# Varying a nanobody against a clostridial ACT domain protein

The target is an ACT domain-containing protein from Clostridia.

Target sequence: MDINLYANLNQGIDSFLRVATTLRRKEITIKSISMITDNYKNTGMRLTIDEEETSVQEVINYMNKLYDVRDIEAQ

Starting nanobody, numbered sequentially along the chain: QLQLVESGGGLVQAGGSMRLSCAASGSSSNDIMGWHRQAPGKQRELVAAILGGSSWYDDSVKGRFTISRDNTKNTVYLQMNSLKVEDTAVYYCARIEIDQGSLKYYWGQGTQVTVSS

This is the structural model for those sequences.
């Protein structure tokens, strides 16, 4: 089953790349990933993982360790 | 030893297509590989990245550019379609790693892409 994770990013593309690179170093399969920028210059991201291959809580834990990533939500 | 060698750049008319190649010896399928571009007087910007089984594109190129990897040749490609004058830039292949929380980039030498009207 695919699970979407959402987060707010403090450092734009650098934070986006920090998340992606961290997860790939941990060999987590990312089914899709996108950066979300609204008209008010707020930057967020969405990534999709398969919960049968990857622990959602493990991914949240890796993302929570990053100083520039906030407000992580699973949907 | 990691080496990144770009090829495929040149002059093309607007609306045309071009494929860039990046020979990336020493890379693995777990690496994050990206194509960046730098137009005159602007900062280098990421336009596409390959992230394991998934790809990311900047909005300015989405739908027109496609990044792909051939692991048997250790080569990353950027297929660029429907080219615009504003795509004119030096295109750099990059391997992107994280080291103690900091991003580390390994850059190629770059290849010039010029789109004429």
């Amino acid at each position: 089953m695919d699970i979407n994770l959402y987060a707010n990013l403090n450092q734009g593309i650098d934070s986006f790349l920090r998340v992606a690179t961290t997860l790939r170093r941990k060999e987590i399969t990312i089914k899709s990933i996108s950066m979300i920028t609204d008209n008010y210059k707020n930057t967020g991201m969405r990534l999709t993982i398969d919960e049968e291959e990857t622990s959602v809580q493990e991914v949240i834990n890796y993302m929570n360790k990053l100083y520039d990533v906030r407000d992580i939500e699973a949907q | 030893q990691l080496q990144l060698v770009e090829s495929g750049g040149g002059l093309v008319q607007a609306g045309g297509s071009m494929r860039l190649s990046c020979a990336a010896s020493g890379s693995s399928s777990n690496d994050i590989m990206g194509w960046h571009r730098q137009a005159p007087g602007k900062q280098r910007e990421l336009v596409a990245a390959i992230l394991g089984g998934s790809s990311w594109y900047d909005d300015s190129v989405k739908g027109r550019f496609t990044i792909s990897r051939d692991n048997t040749k250790n080569t990353v490609y950027l297929q660029m379609n429907s080219l615009k004058v504003e795509d004119t830039a030096v295109y750099y292949c990059a391997r992107i790693e994280i080291d103690q929380g900091s991003l580390k980039y390994y850059w190629g030498q770059g290849t010039q892409v010029t789109v004429s009207s």

Every structure and binding verdict here comes from computation, with no experimental measurement behind it.

## 1. I98→Y

Is I98→Y beneficial, detrimental or neutral?

Prediction: Detrimental. In the parent sequence, the best design so far, I98 of the CDR3 loop rests against target R18 and T21. The tyrosine mutant has no reliable binding pose, perhaps because a rigid ring fits poorly against this helix.

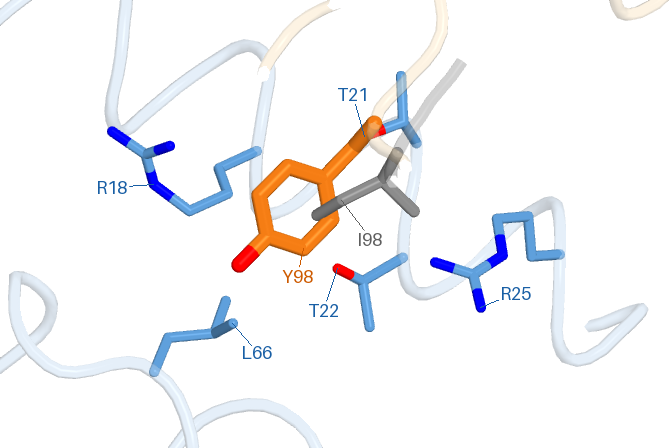
I98→Y, with the old side chain gray, the new one orange, and target R18, T21, T22, R25 and L66 blue. Dashes in these pictures mark polar contacts in a single prediction; the text goes by what most predictions agree on, which may be fewer bonds.

## 2. W56→D and I98→Y

Is W56→D with I98→Y an upgrade?

Prediction: No, a downgrade. W56 in CDR2 normally covers target I13 and F16, a greasy patch ill suited to aspartate. No convincing complex forms, but I98→Y has that effect alone, so the aspartate's share is unclear.

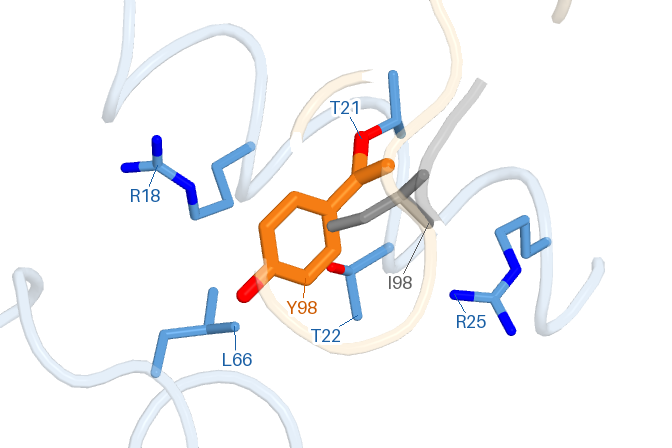
The I98→Y half of the pair, near target R18, T21, T22 and R25.

## 3. I96→L and Y105→H

Does the mutant with I96→L and Y105→H hold the target more tightly?

Prediction: Seemingly not; its grip loosens. In the parent's CDR3, I96 meets target L17, while Y105 grazes target D14 and L17. Moving a branch in one side chain and shrinking the other's ring leaves the nanobody's placement uncertain. Either substitution could be responsible.

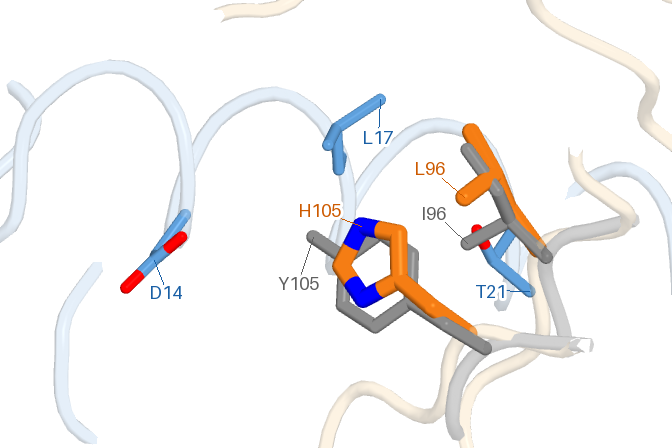
I96→L and Y105→H laid onto the parent's pose, beside target D14, L17 and T21.

## 4. N30→Y and I32→F

Which label fits N30→Y with I32→F: beneficial, detrimental or neutral?

Prediction: Detrimental. Both positions lie in CDR1, where N30 hydrogen-bonds to target R24 and I32 sits against target T21 and R24. The mutant finds no dependable pose. Two new rings may be too much bulk, though their effects cannot be separated here.

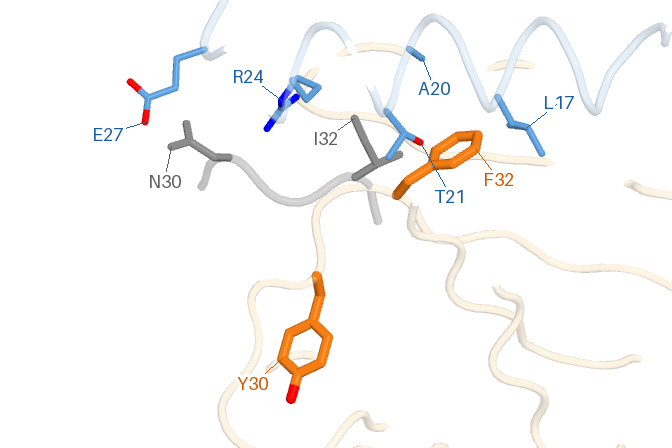
N30→Y and I32→F with target L17, A20, T21, R24 and E27.

## 5. W56→D

Is W56→D alone an upgrade?

Prediction: No, a downgrade. Losing the tryptophan that covers target I13 and F16 is enough to unsettle the modelled complex. Aspartate is short and costly to bury, so it probably cannot stand in for a broad ring on this hydrophobic surface.

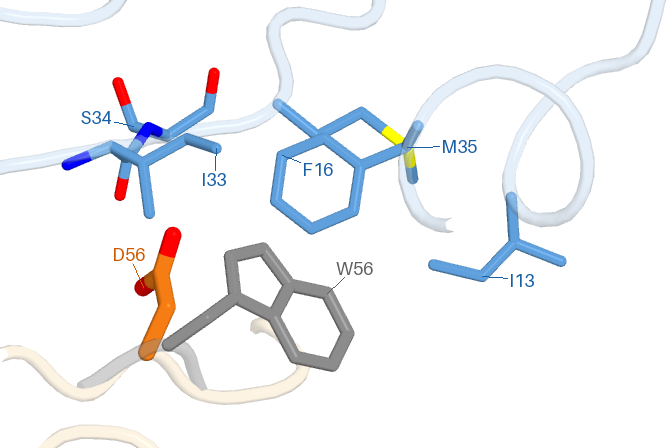
W56→D laid onto the parent's pose, near target I13, F16, I33 and M35.

## 6. N30→Y and I96→S

Do N30→Y and I96→S tighten the nanobody's hold?

Prediction: Seemingly not; its grip stays similar. Y30 gives up the hydrogen bond to target R24 and finds no lasting partner. S96 only skims target L17 and T21, where isoleucine pressed against L17.

New contacts elsewhere may compensate: binder D31 forms a salt bridge with target R25, binder L103 reaches target R18, and binder Y105 hydrogen-bonds to target D14. The starting design remains the parent sequence.

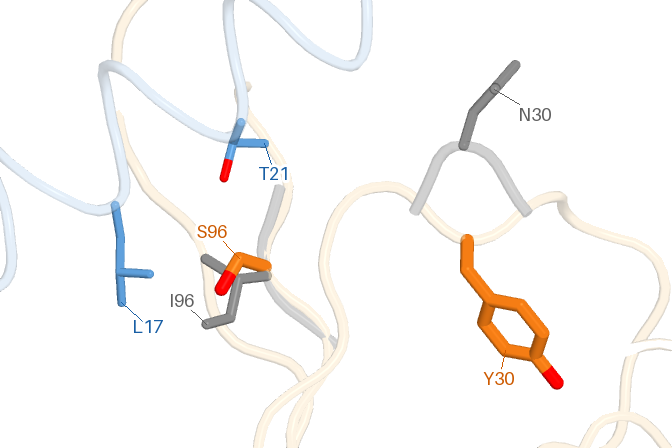
N30→Y and I96→S near target L17 and T21, with the parent laid onto the new pose.

## 7. L103→Y

Is L103→Y beneficial, detrimental or neutral?

Prediction: Detrimental. L103 in CDR3 lies against target D14 and L17. With tyrosine there, the nanobody cannot be placed reliably, suggesting that compact leucine suits this end of the helix better than a long ring with a polar tip.

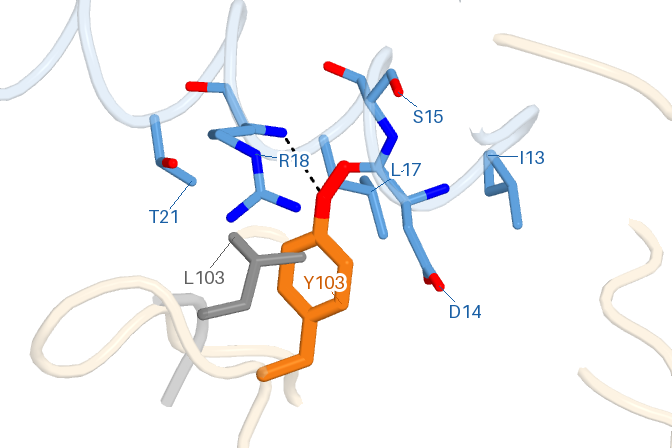
L103→Y among target I13, D14, L17 and R18.

## 8. G53→R and I96→L

Is G53→R with I96→L an upgrade?

Prediction: No, a downgrade. G53 in CDR2, which just brushes target I30, becomes large and charged, while binder position 96 changes shape beside target L17. No clear pose emerges. I96→L now appears in two losing pairs, which makes it suspect without isolating it.

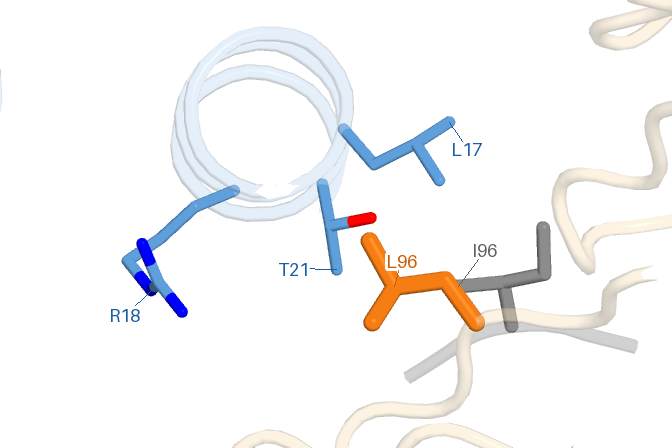
The I96→L half of the pair, beside target L17, R18 and T21.

## 9. I98→W

Does the I98→W mutant hold on more tightly?

Prediction: Seemingly not; its grip loosens. Isoleucine's fit against target R18 and T21 again gives way to an uncertain complex. Tryptophan and tyrosine both faring poorly suggests that this spot disfavors large aromatics.

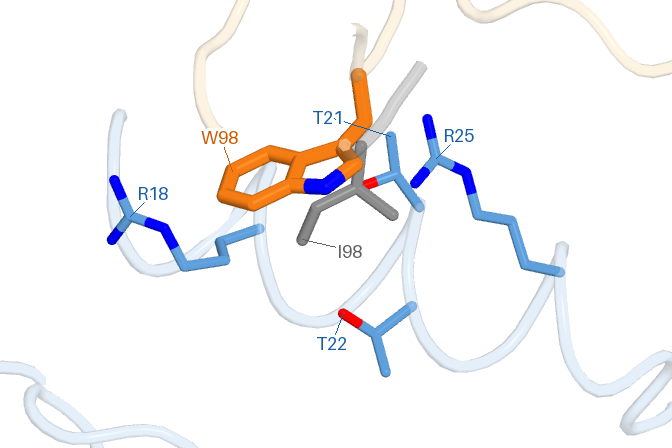
I98→W facing target R18, T21, T22 and R25.

## 10. I32→V

Which label suits I32→V: beneficial, detrimental or neutral?

Prediction: Beneficial. Valine touches target T21 and R24 just as isoleucine does, so the contacts alone do not explain the gain. Keeping the branched shape with one carbon fewer may let CDR1 settle more comfortably. V32 joins the parent sequence.

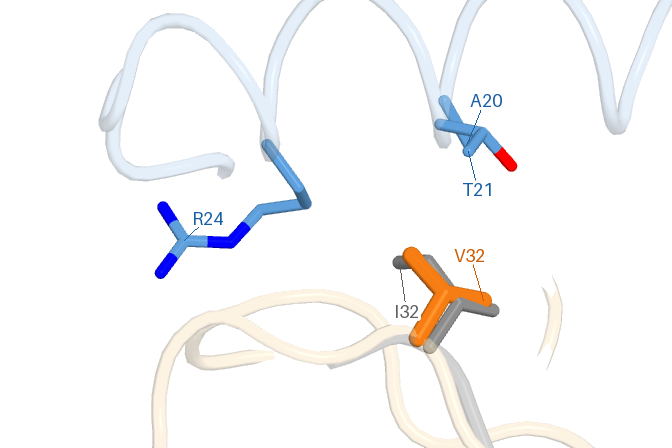
I32→V beside target A20, T21 and R24.

## 11. G52→S

Is G52→S an upgrade?

Prediction: Yes, a large upgrade. This CDR2 glycine grazes target R24 and I30, and serine touches target I30 and K31 just as lightly. Elsewhere, binder L103 gains contact with target R18.

Such small changes hardly account for the size of the gain. Serine is less flexible than glycine, so it may steady the loop in a useful shape. S52 is carried forward.

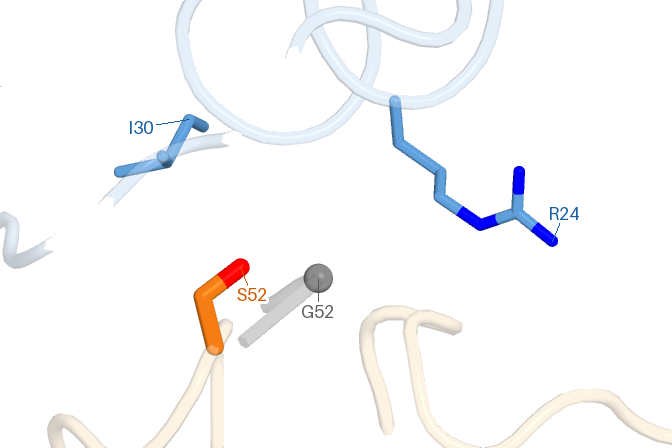
G52→S near target R24 and I30.

## 12. D31→S and G101→P

Do D31→S and G101→P give a tighter hold?

Prediction: Seemingly not; the grip loosens sharply. Serine removes the charge behind the salt bridge from CDR1's D31 to target R24. Proline restricts the CDR3 backbone where G101 lightly touches target R18. Either could explain why no trustworthy pose remains.

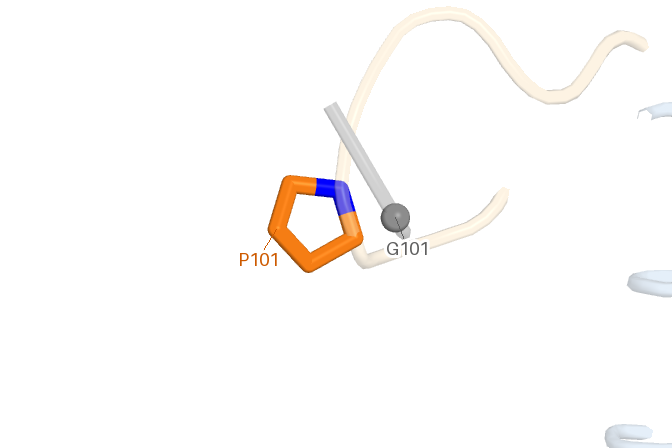
G101→P laid onto the parent's pose, with no target residue close enough to draw.

## 13. S54→T

Is S54→T beneficial, detrimental or neutral?

Prediction: Strongly detrimental. S54 in CDR2 nestles against target I33 and hydrogen-bonds to its backbone. Threonine loses both interactions and leans on target I30, perhaps because its extra methyl keeps the hydroxyl from lining up with the strand.

The change spreads: binder V32 trades target A20 for R24, and binder L103 loses target R18. New contacts from binder L46 and W56 to target L17 and F16, respectively, do not make up the difference.

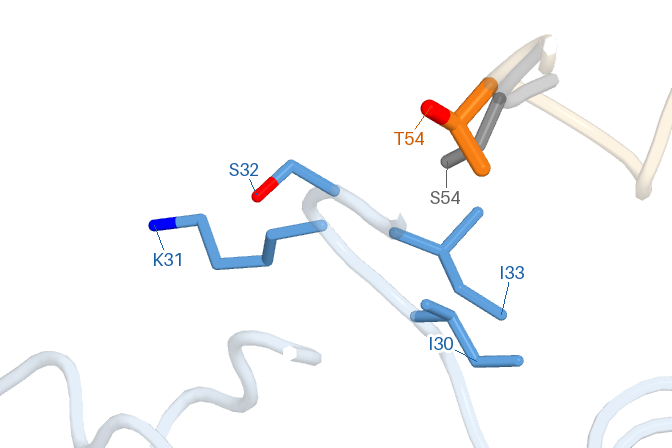
S54→T beside target I30, K31, S32 and I33, with the parent laid onto the new pose.

## 14. I98→Q

Is I98→Q an upgrade?

Prediction: No, a downgrade. Glutamine hydrogen-bonds to target T22 but surrenders isoleucine's packing against target R18, T21 and R25. Binder I96 also loses target T21, and binder L103 loses target R18. The new bond apparently cannot repay the lost packing.

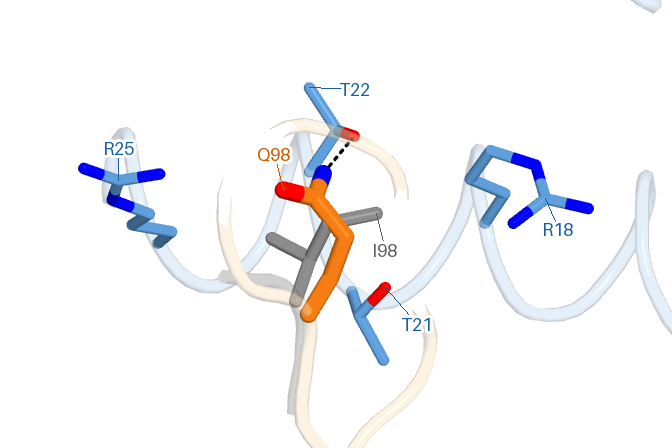
I98→Q with target R18, T21, T22 and R25.

## 15. W56→Y

Does the W56→Y mutant grip the target more tightly?

Prediction: Seemingly not; its hold weakens greatly. In the current parent, W56 spans target I13 and M35, whereas the smaller tyrosine meets I13 and F16.

CDR1 shifts too. Its S28 hydrogen bond and D31 salt bridge to target R24 disappear, while binder N30 bonds to that arginine and binder V32 moves onto it from target A20. Tryptophan's size may help position the whole nanobody.

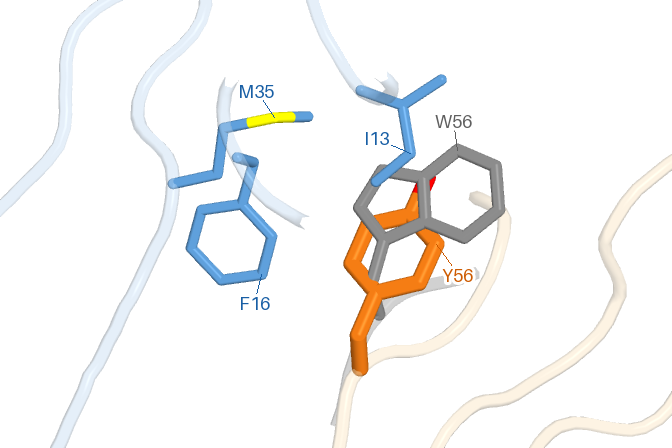
W56→Y against target I13, F16 and M35.

## 16. L51→Y and I98→Q

Which label fits L51→Y with I98→Q: beneficial, detrimental or neutral?

Prediction: Beneficial. L51 in CDR2 touches target F16 and I33. Tyrosine instead lies against target A20, L23, R24 and I30 and hydrogen-bonds to the R24 backbone, using both its ring and its polar tip. Binder Q98 gives up isoleucine's packing with target T21 and R25 but stays against R18, and it hydrogen-bonds to T21, T22 and the R18 backbone. Binder I96 again loses target T21.

Because I98→Q alone hurts this same parent, Y51 probably drives the gain, directly or by helping glutamine fit. Both substitutions are kept.

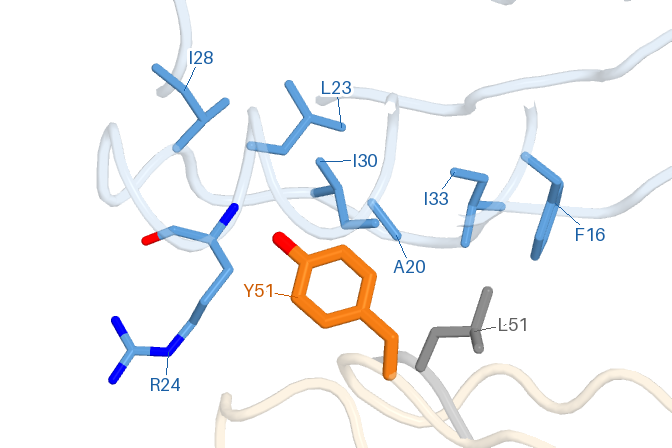
L51→Y among target F16, A20, L23, R24, I30 and I33.

## What the target wants

The best design carries I32→V, L51→Y, G52→S and I98→Q, and is predicted to bind far better than the start.

Final sequence: QLQLVESGGGLVQAGGSMRLSCAASGSSSNDVMGWHRQAPGKQRELVAAIYSGSSWYDDSVKGRFTISRDNTKNTVYLQMNSLKVEDTAVYYCARIEQDQGSLKYYWGQGTQVTVSS

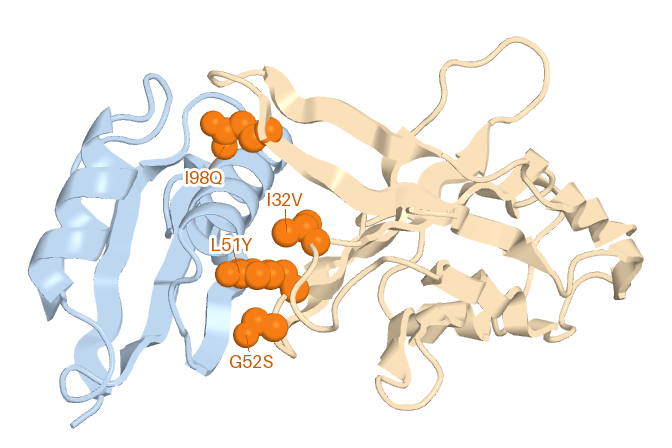
The final complex, with the target pale blue, the binder pale orange and the side chains that differ from the start as orange spheres.

The predictions favor a binder that covers the target helix from I13 to R25 and reaches the neighboring strand. In CDR1, that means a compact valine at 32, with S28, N30 and acidic D31 engaging target R24. In CDR2, they favor tyrosine at 51, serines at 52 and 54, and tryptophan at 56, which shares target I13 with framework L46. In CDR3, aliphatic I96 and L103 cover target L17, and the G101 backbone bonds to target R18. Glutamine at 98 appears in an improved design only alongside Y51.

On the binder, the predictions argue against large aromatics at 98, tyrosine at 103, and pairing the loss of D31's charge with proline at 101. Even conservative substitutions deserve caution, since S54→T and W56→Y both carry large predicted costs.